Engineer: A loop methionine, flanked by an isoleucine and an aspartate, marks this site on the head decoration protein from Deferribacterales.

The target sequence is: MATVNGIIGHQTVTDKSVIDDRHPAVIRFKQFKADNGTIPAGEIVALDANGYVVSYDPASAATEATPVGVCIMDTDTSKDTIGNVVVHGTVIGKNLLTNGTASKPEETAALEANTLIWSF

The starting 70-residue minibinder is: MSEADLKRLRRRYIARNPRARRVYRPEAEFNLYRDADGRPYYEMILLKDYRVYFDLQGNVLDVEEPAAFR

A model of the two together, with the target as the first chain:
Amino acid sequence: MATVNGIIGHQTVTDKSVIDDRHPAVIRFKQFKADNGTIPAGEIVALDANGYVVSYDPASAATEATPVGVCIMDTDTSKDTIGNVVVHGTVIGKNLLTNGTASKPEETAALEANTLIWSF
Amino acid sequence: MSEADLKRLRRRYIARNPRARRVYRPEAEFNLYRDADGRPYYEMILLKDYRVYFDLQGNVLDVEEPAAFR
């Protein structure tokens, strides 16, 4: 697309850095559960009973206690439900979140045990 | 468009376009331009100079992939 009058505005948008450069990430399109708040970049995620992405919940007796990946972009599920999840690769461990707060070692371990993701 | 709108635009584009996932990074630049008719449009710049052009409604107007990427 050719410009006519040069740049008339500039913005940079930034998500929290989640992907670690040691291994290229495999990113998958996923449908997130609608009206489930904002899932932040770095959030360890799981699937609900219908296969929609939700936050990993280590206290759940159901599928929500089994991590499937890490959300890489802030996703406001009240606006739309399309999101991006790392399912394979390396992530920055200090930036991982469980329910919006820094993940504990056991939560990081659960991610590594159930996926092809390693934290560094 | 607000910062939140631009974040959503990038998220949707990357989710829907497998080739764009290969050029994802946490940061994206958006440049605002006017076309020959004075209509504003955005240029989103991803890694390796992969560029996506949007109108203000979020419709994709054009995509420029570097020759080495194709």
């Amino acid at each position: 697309m050719a410009t006519v009058n040069g740049i008339i505005g500039h913005q940079t948008v930034t998500d929290k850095s989640v992907i670690d450069d040691r291994h290229p990430a495999v990113i998958r399109f996923k449908q997130f559960k609608a009206d489930n708040g904002t899932i932040p970049a770095g959030e360890i995620v799981a699937l609900d009973a219908n296969g929609y992405v939700v936050s990993y919940d280590p206290a759940s007796a159901a599928t929500e206690a089994t991590p499937v990946g890490v959300c890489i972009m802030d996703t406001d599920t009240s606006k739309d439900t399309i999101g991006n999840v790392v399912v394979h690769g390396t992530v920055i461990g200090k930036n991982l979140l469980t329910n919006g707060t820094a993940s504990k070692p056991e939560e990081t371990a659960a991610l590594e045990a159930n996926t092809l993701i390693w934290s560094f | 468009m607000s910062e939140a709108d631009l974040k959503r635009l990038r998220r949707r584009y990357i989710a829907r376009n497998p080739r764009a996932r290969r050029v994802y990074r946490p940061e994206a630049e958006f440049n605002l331009y006017r076309d020959a008719d004075g209509r504003p449009y955005y240029e989103m710049i991803l890694l390796k100079d992969y560029r996506v052009y949007f109108d203000l409604q979020g419709n994709v107007l054009d995509v420029e992939e570097p020759a080495a990427f194709r």

Analyst: That methionine is the target's M73. Every structure and outcome here is computed, and none has been confirmed by experiment.

Engineer: Swaps are all in the binder, starting with R10I. R10, in the first helix, forms a salt bridge with the target's D15. What happens?

Analyst: It comes out far behind in the prediction, with no reliable binding pose. Isoleucine cannot pair with aspartate, so the lost charge is a likely cause.

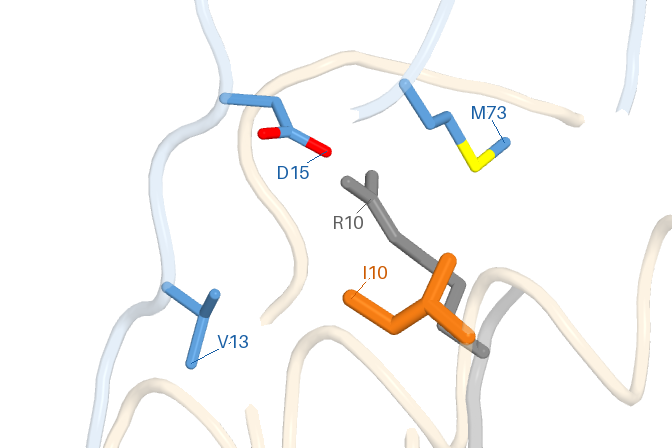
R10I is shown with the old side chain gray, the new one orange, and target residues V13, D15 and M73 blue. Dashes in these pictures mark polar contacts in a single prediction; the discussion ignores those that don't recur across predictions.

Engineer: What about A15L with Y53L? Helical A15 touches target F29 and makes a backbone hydrogen bond to N84, while Y53, in the third strand, meets target M1.

Analyst: The pair falls far behind, and its placement is uncertain. Leucine may crowd the space alanine fits, but either swap could be responsible.

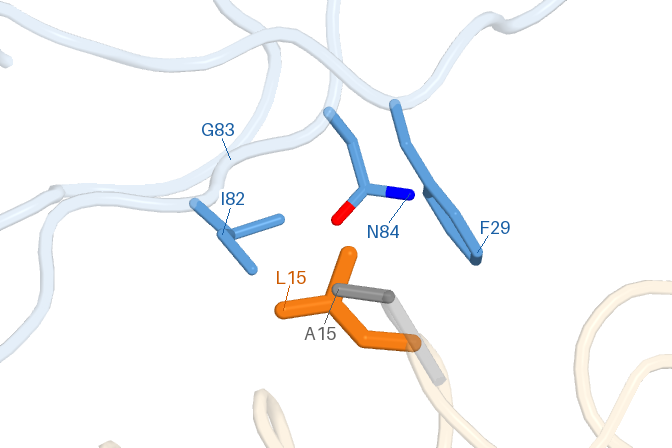
A15L appears beside target F29, I82, G83 and N84.

Engineer: And R16S with F30D? Helical R16 grazes target I82. F30, in the first strand, pairs backbones with target Q11 and covers V13.

Analyst: Far behind in the prediction, with no dependable pose. A carboxylate against valine is plausibly costly, though R16S may contribute.

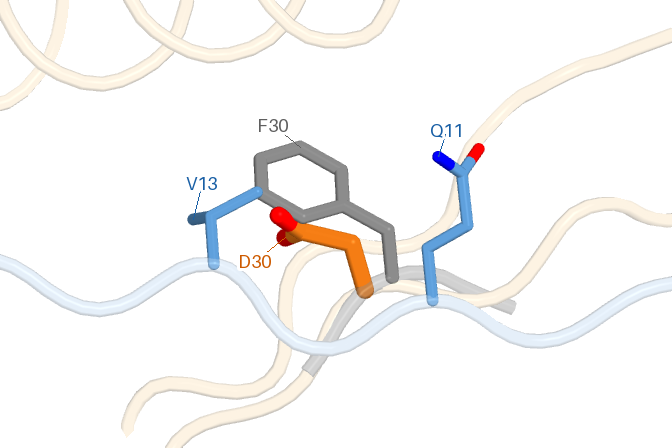
F30D is laid onto the parent's pose near target Q11 and V13.

Engineer: Suppose F30L comes with N31H. N31 rests on the target's I7 and hydrogen-bonds to its H10.

Analyst: That step comes out behind, and its contacts are unreliable. Both swaps reshape the pairing strand, so their effects cannot be separated.

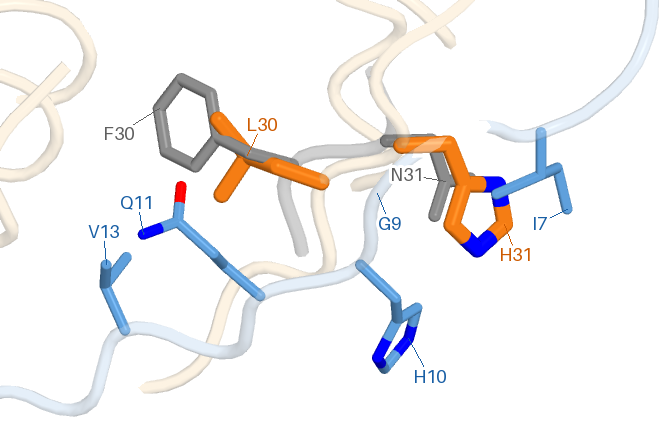
F30L and N31H are drawn with target I7, H10, Q11 and V13.

Engineer: How do Y42E and Y53R fare? Y42, in the second strand, only brushes target Q11, and Y53 lies against target M1.

Analyst: They land far behind, without a trustworthy pose. Trading two aromatic rings for charges might disturb the binder's fold as well as its interface.

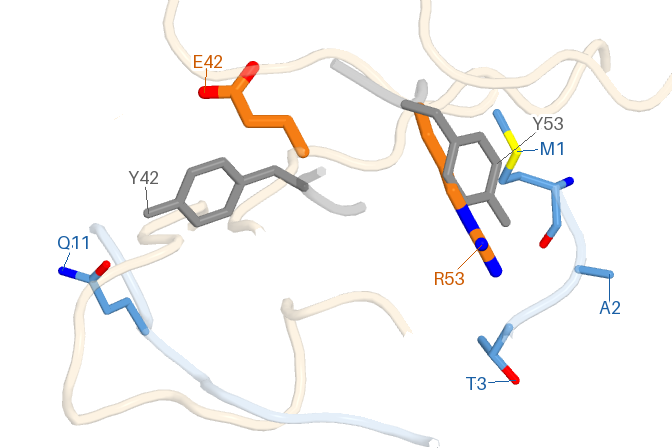
Y42E and Y53R are laid onto the parent's pose near target M1, A2, T3 and Q11.

Engineer: Next is L6N with F30L. Helical L6 touches the target's Q11 and shares its V13 with the binder's F30.

Analyst: The prediction puts this far behind and cannot place it securely. Together the swaps probably thin the nonpolar cover over that valine.

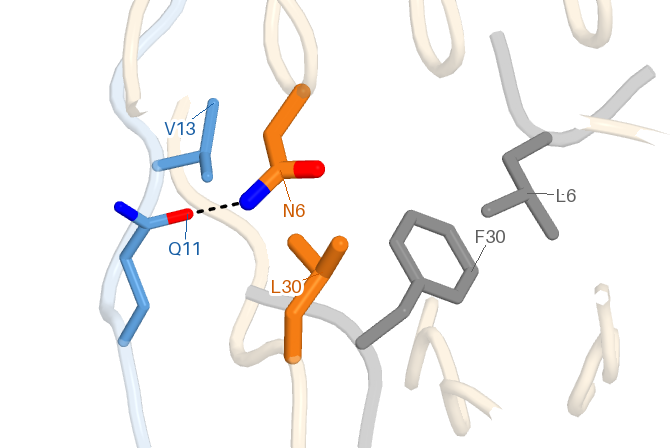
L6N and F30L are shown around target Q11 and V13.

Engineer: What does Y24R do? This loop tyrosine nestles among target I19, I27, I72 and M73, and hydrogen-bonds to the I72 backbone.

Analyst: It comes out far behind, with no settled pose. That greasy patch seems to suit a ring with a polar tip much better than a flexible, charged chain.

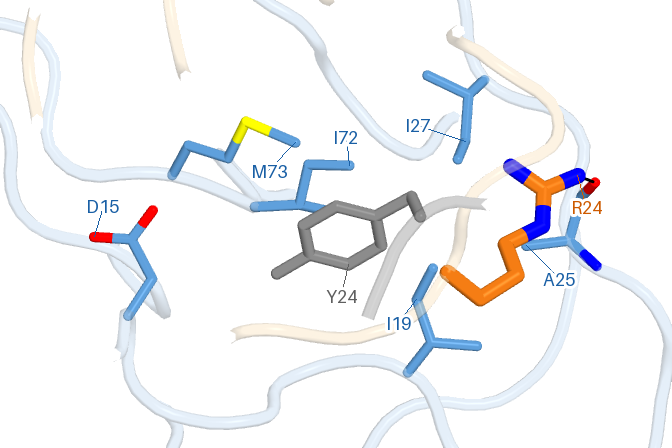
Y24R appears among target I19, I27, I72 and M73.

Engineer: And R8K with R10I? These helix arginines form salt bridges with target D80 and D15, respectively.

Analyst: This step trails far behind, its pose uncertain. R10I does that alone, so it says little about lysine at position 8.

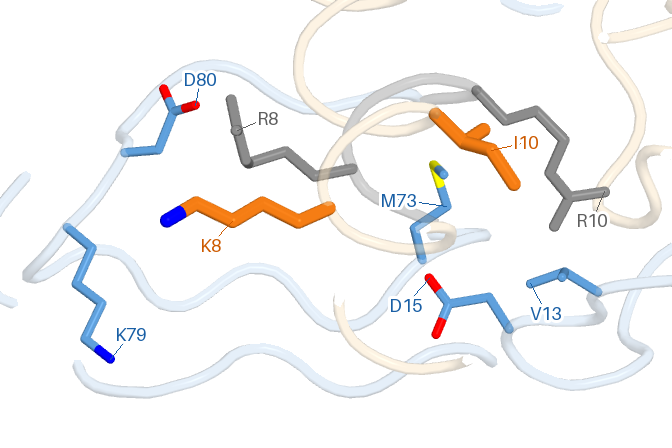
R8K and R10I are drawn with target D15, M73, K79 and D80.

Engineer: Consider I14Q with Y24D. Helical I14 leans on target M73, part of the patch under the binder's Y24.

Analyst: Far behind in the prediction, with no clear docking. Both swaps make nonpolar contacts polar, a likely mismatch, though their separate shares are unknown.

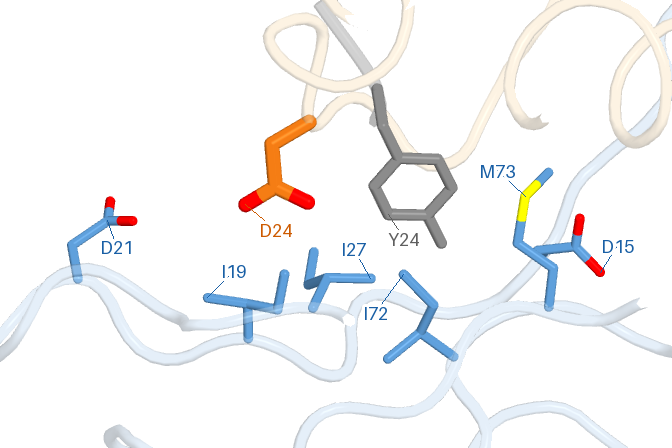
Y24D is shown near target I19, I27, I72 and M73.

Engineer: What about E27S with Y41F? E27, in the first strand, touches target T12. Y41, in the second, contacts target M1 and hydrogen-bonds to the A2 backbone.

Analyst: The pair comes out ahead and becomes the parent sequence. S27 meets target T14, and F41 lies against target M1 and T3. The binder's K7 gains a salt bridge to target D15, and its R34 pairs backbones with target V4. The target's N-terminal stretch may fit better, but neither swap can take sole credit.

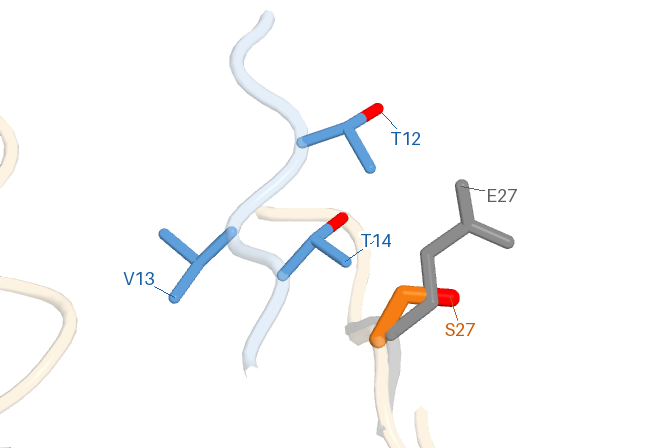
E27S appears alongside target T12, V13 and T14.

Engineer: Then R11A? From the helix, R11 contacts target M73, T75 and G83 and hydrogen-bonds to the backbones of D74 and I82.

Analyst: It falls behind the new parent sequence. Alanine keeps target M73 and a backbone bond to N84, and the binder's R8 picks up target K79. Losing arginine's reach and hydrogen bonds probably explains the drop.

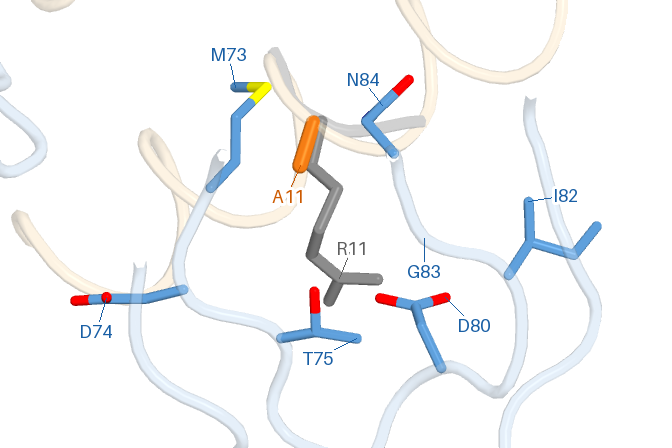
R11A is drawn with target M73, D74, T75, I82 and G83.

Engineer: How about L32R? In the first strand, L32 lies against target I8 and G9 and pairs with their backbones.

Analyst: It comes out about level and is not kept. Arginine makes the same contacts, although the binder's S27 loses target T14. Backbone pairing may matter more here than the side chain.

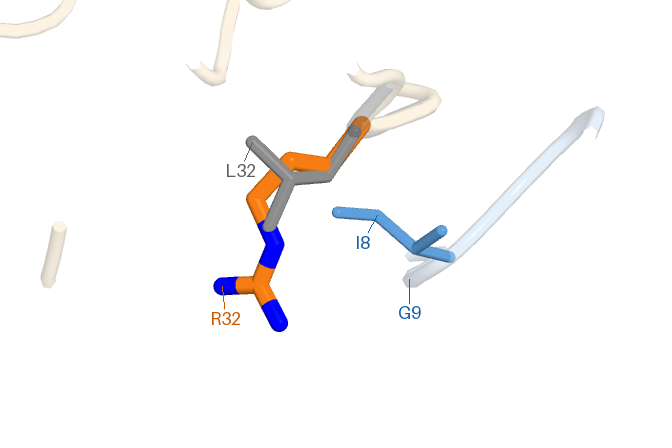
L32R is shown beside target I8 and G9.

Engineer: And I14V, where the isoleucine rests on target M73?

Analyst: The prediction is essentially unchanged, so the parent sequence stays. Valine still reaches the methionine, while the binder's R16 and S27 lose target I82 and T14. A smaller nonpolar group apparently suffices.

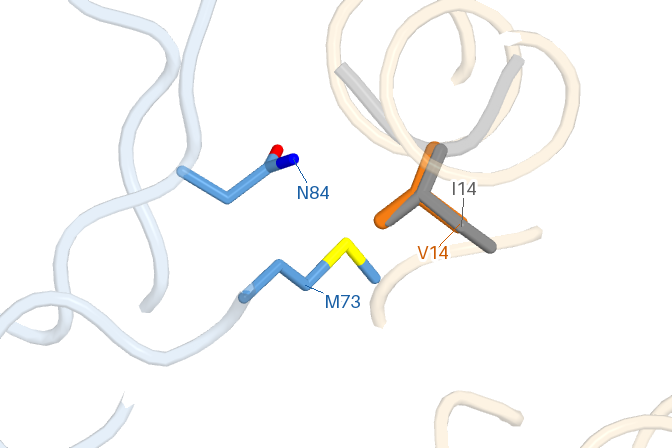
I14V appears with target M73 and N84.

Engineer: What of A28V with N31D? Along the first strand, A28 pairs backbones with target V13, and N31 now touches only target I7.

Analyst: They come out ahead, and both carry forward. V28 keeps the pairing, and D31 holds target I7 while adding a hydrogen bond to H10. The binder's K7 loses its bridge to target D15, and its R16 leaves target I82. Valine's preference for strands or aspartate's fit with histidine could account for the gain.

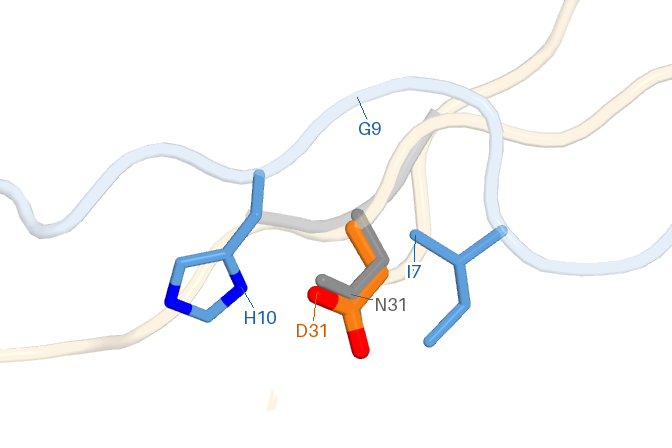
N31D is drawn with target I7, G9 and H10.

Engineer: Now E3L. Early in the first helix, E3 hardly reaches target Q11 and T12.

Analyst: Ahead in the prediction, so it joins the parent sequence. Leucine settles against target Q11, though the binder's R11 loses a salt bridge to target D80. Added nonpolar contact along the glutamine plausibly helps.

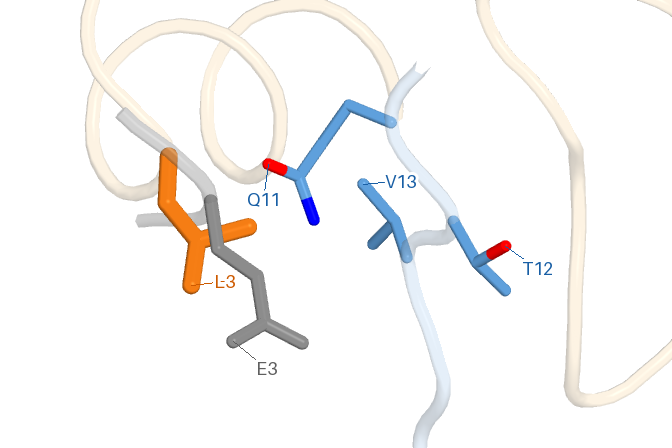
E3L is shown near target Q11, T12 and V13.

Engineer: What does P26Y do? This loop proline touches target S17 and shares a backbone hydrogen bond with target D15.

Analyst: It drops far behind. Tyrosine keeps both contacts and the binder's R25 gains target I19, but its K7 loses the bridge to target D74, and its R8 and Y24 lose packing against target D80 and I19. Proline's rigidity may hold the surrounding interface in place.

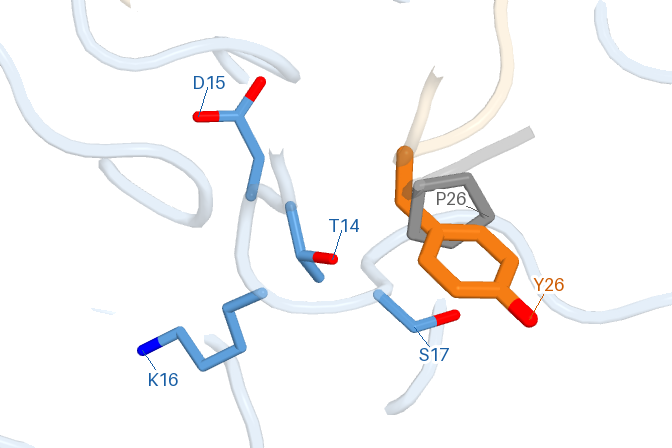
P26Y appears beside target T14, D15, K16 and S17.

Engineer: And D35I? Late in the first strand, D35 only skims target A2, T3 and V4.

Analyst: That swap comes out far behind. Isoleucine just grazes target N5. The binder's R34 shifts its backbone bond from target V4 to G6, and its Y33 and R10 lose target T3 and M73, although its R11 regains the D80 bridge. Position 35's own contacts don't explain so large a drop; aspartate may support the local backbone shape.

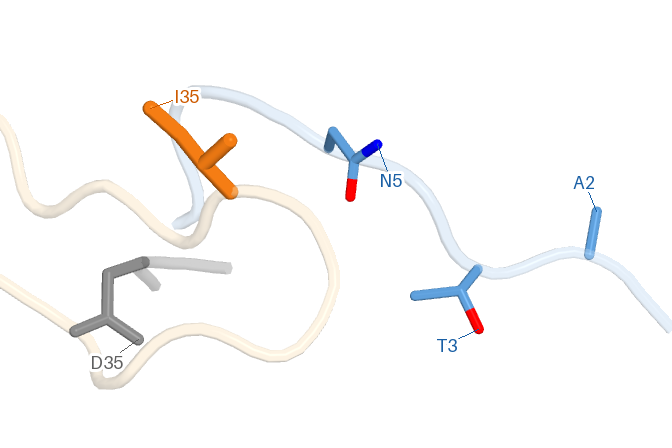
D35I is drawn with target A2, T3 and N5.

Engineer: Which design is best overall?

Analyst: The one carrying E3L, E27S, A28V, N31D and Y41F, which is far ahead of the start and has a confidently predicted interface.

Its sequence is: MSLADLKRLRRRYIARNPRARRVYRPSVEFDLYRDADGRPFYEMILLKDYRVYFDLQGNVLDVEEPAAFR

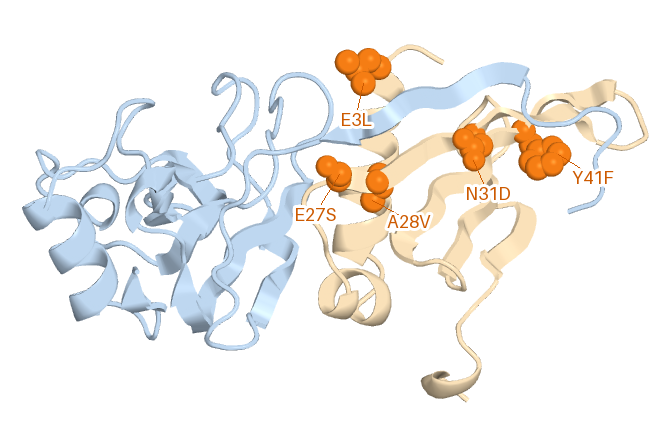
The final complex shows the target in pale blue, the binder in pale orange, and side chains changed from the start as orange spheres.

Engineer: So what does this target want from a binder?

Analyst: The predictions favor a strand that pairs with the target's backbone from I8 to V13, plus nonpolar cover around its M73. On the binder, that cover comes from tyrosine at 24 and isoleucine or valine at 14. They also favor arginine at 10 for a salt bridge, arginine at 11 for hydrogen bonds, and leucine at 3. The binder's S27 with F41, and V28 with D31, are supported only as pairs, and the case for keeping L6, A15, F30 and Y53 also rests on combined swaps. Position 32 accepts leucine or arginine. Avoid charge at 24, short nonpolar replacements for the arginines at 10 and 11, tyrosine in place of P26, and isoleucine in place of D35, however little that aspartate appears to touch.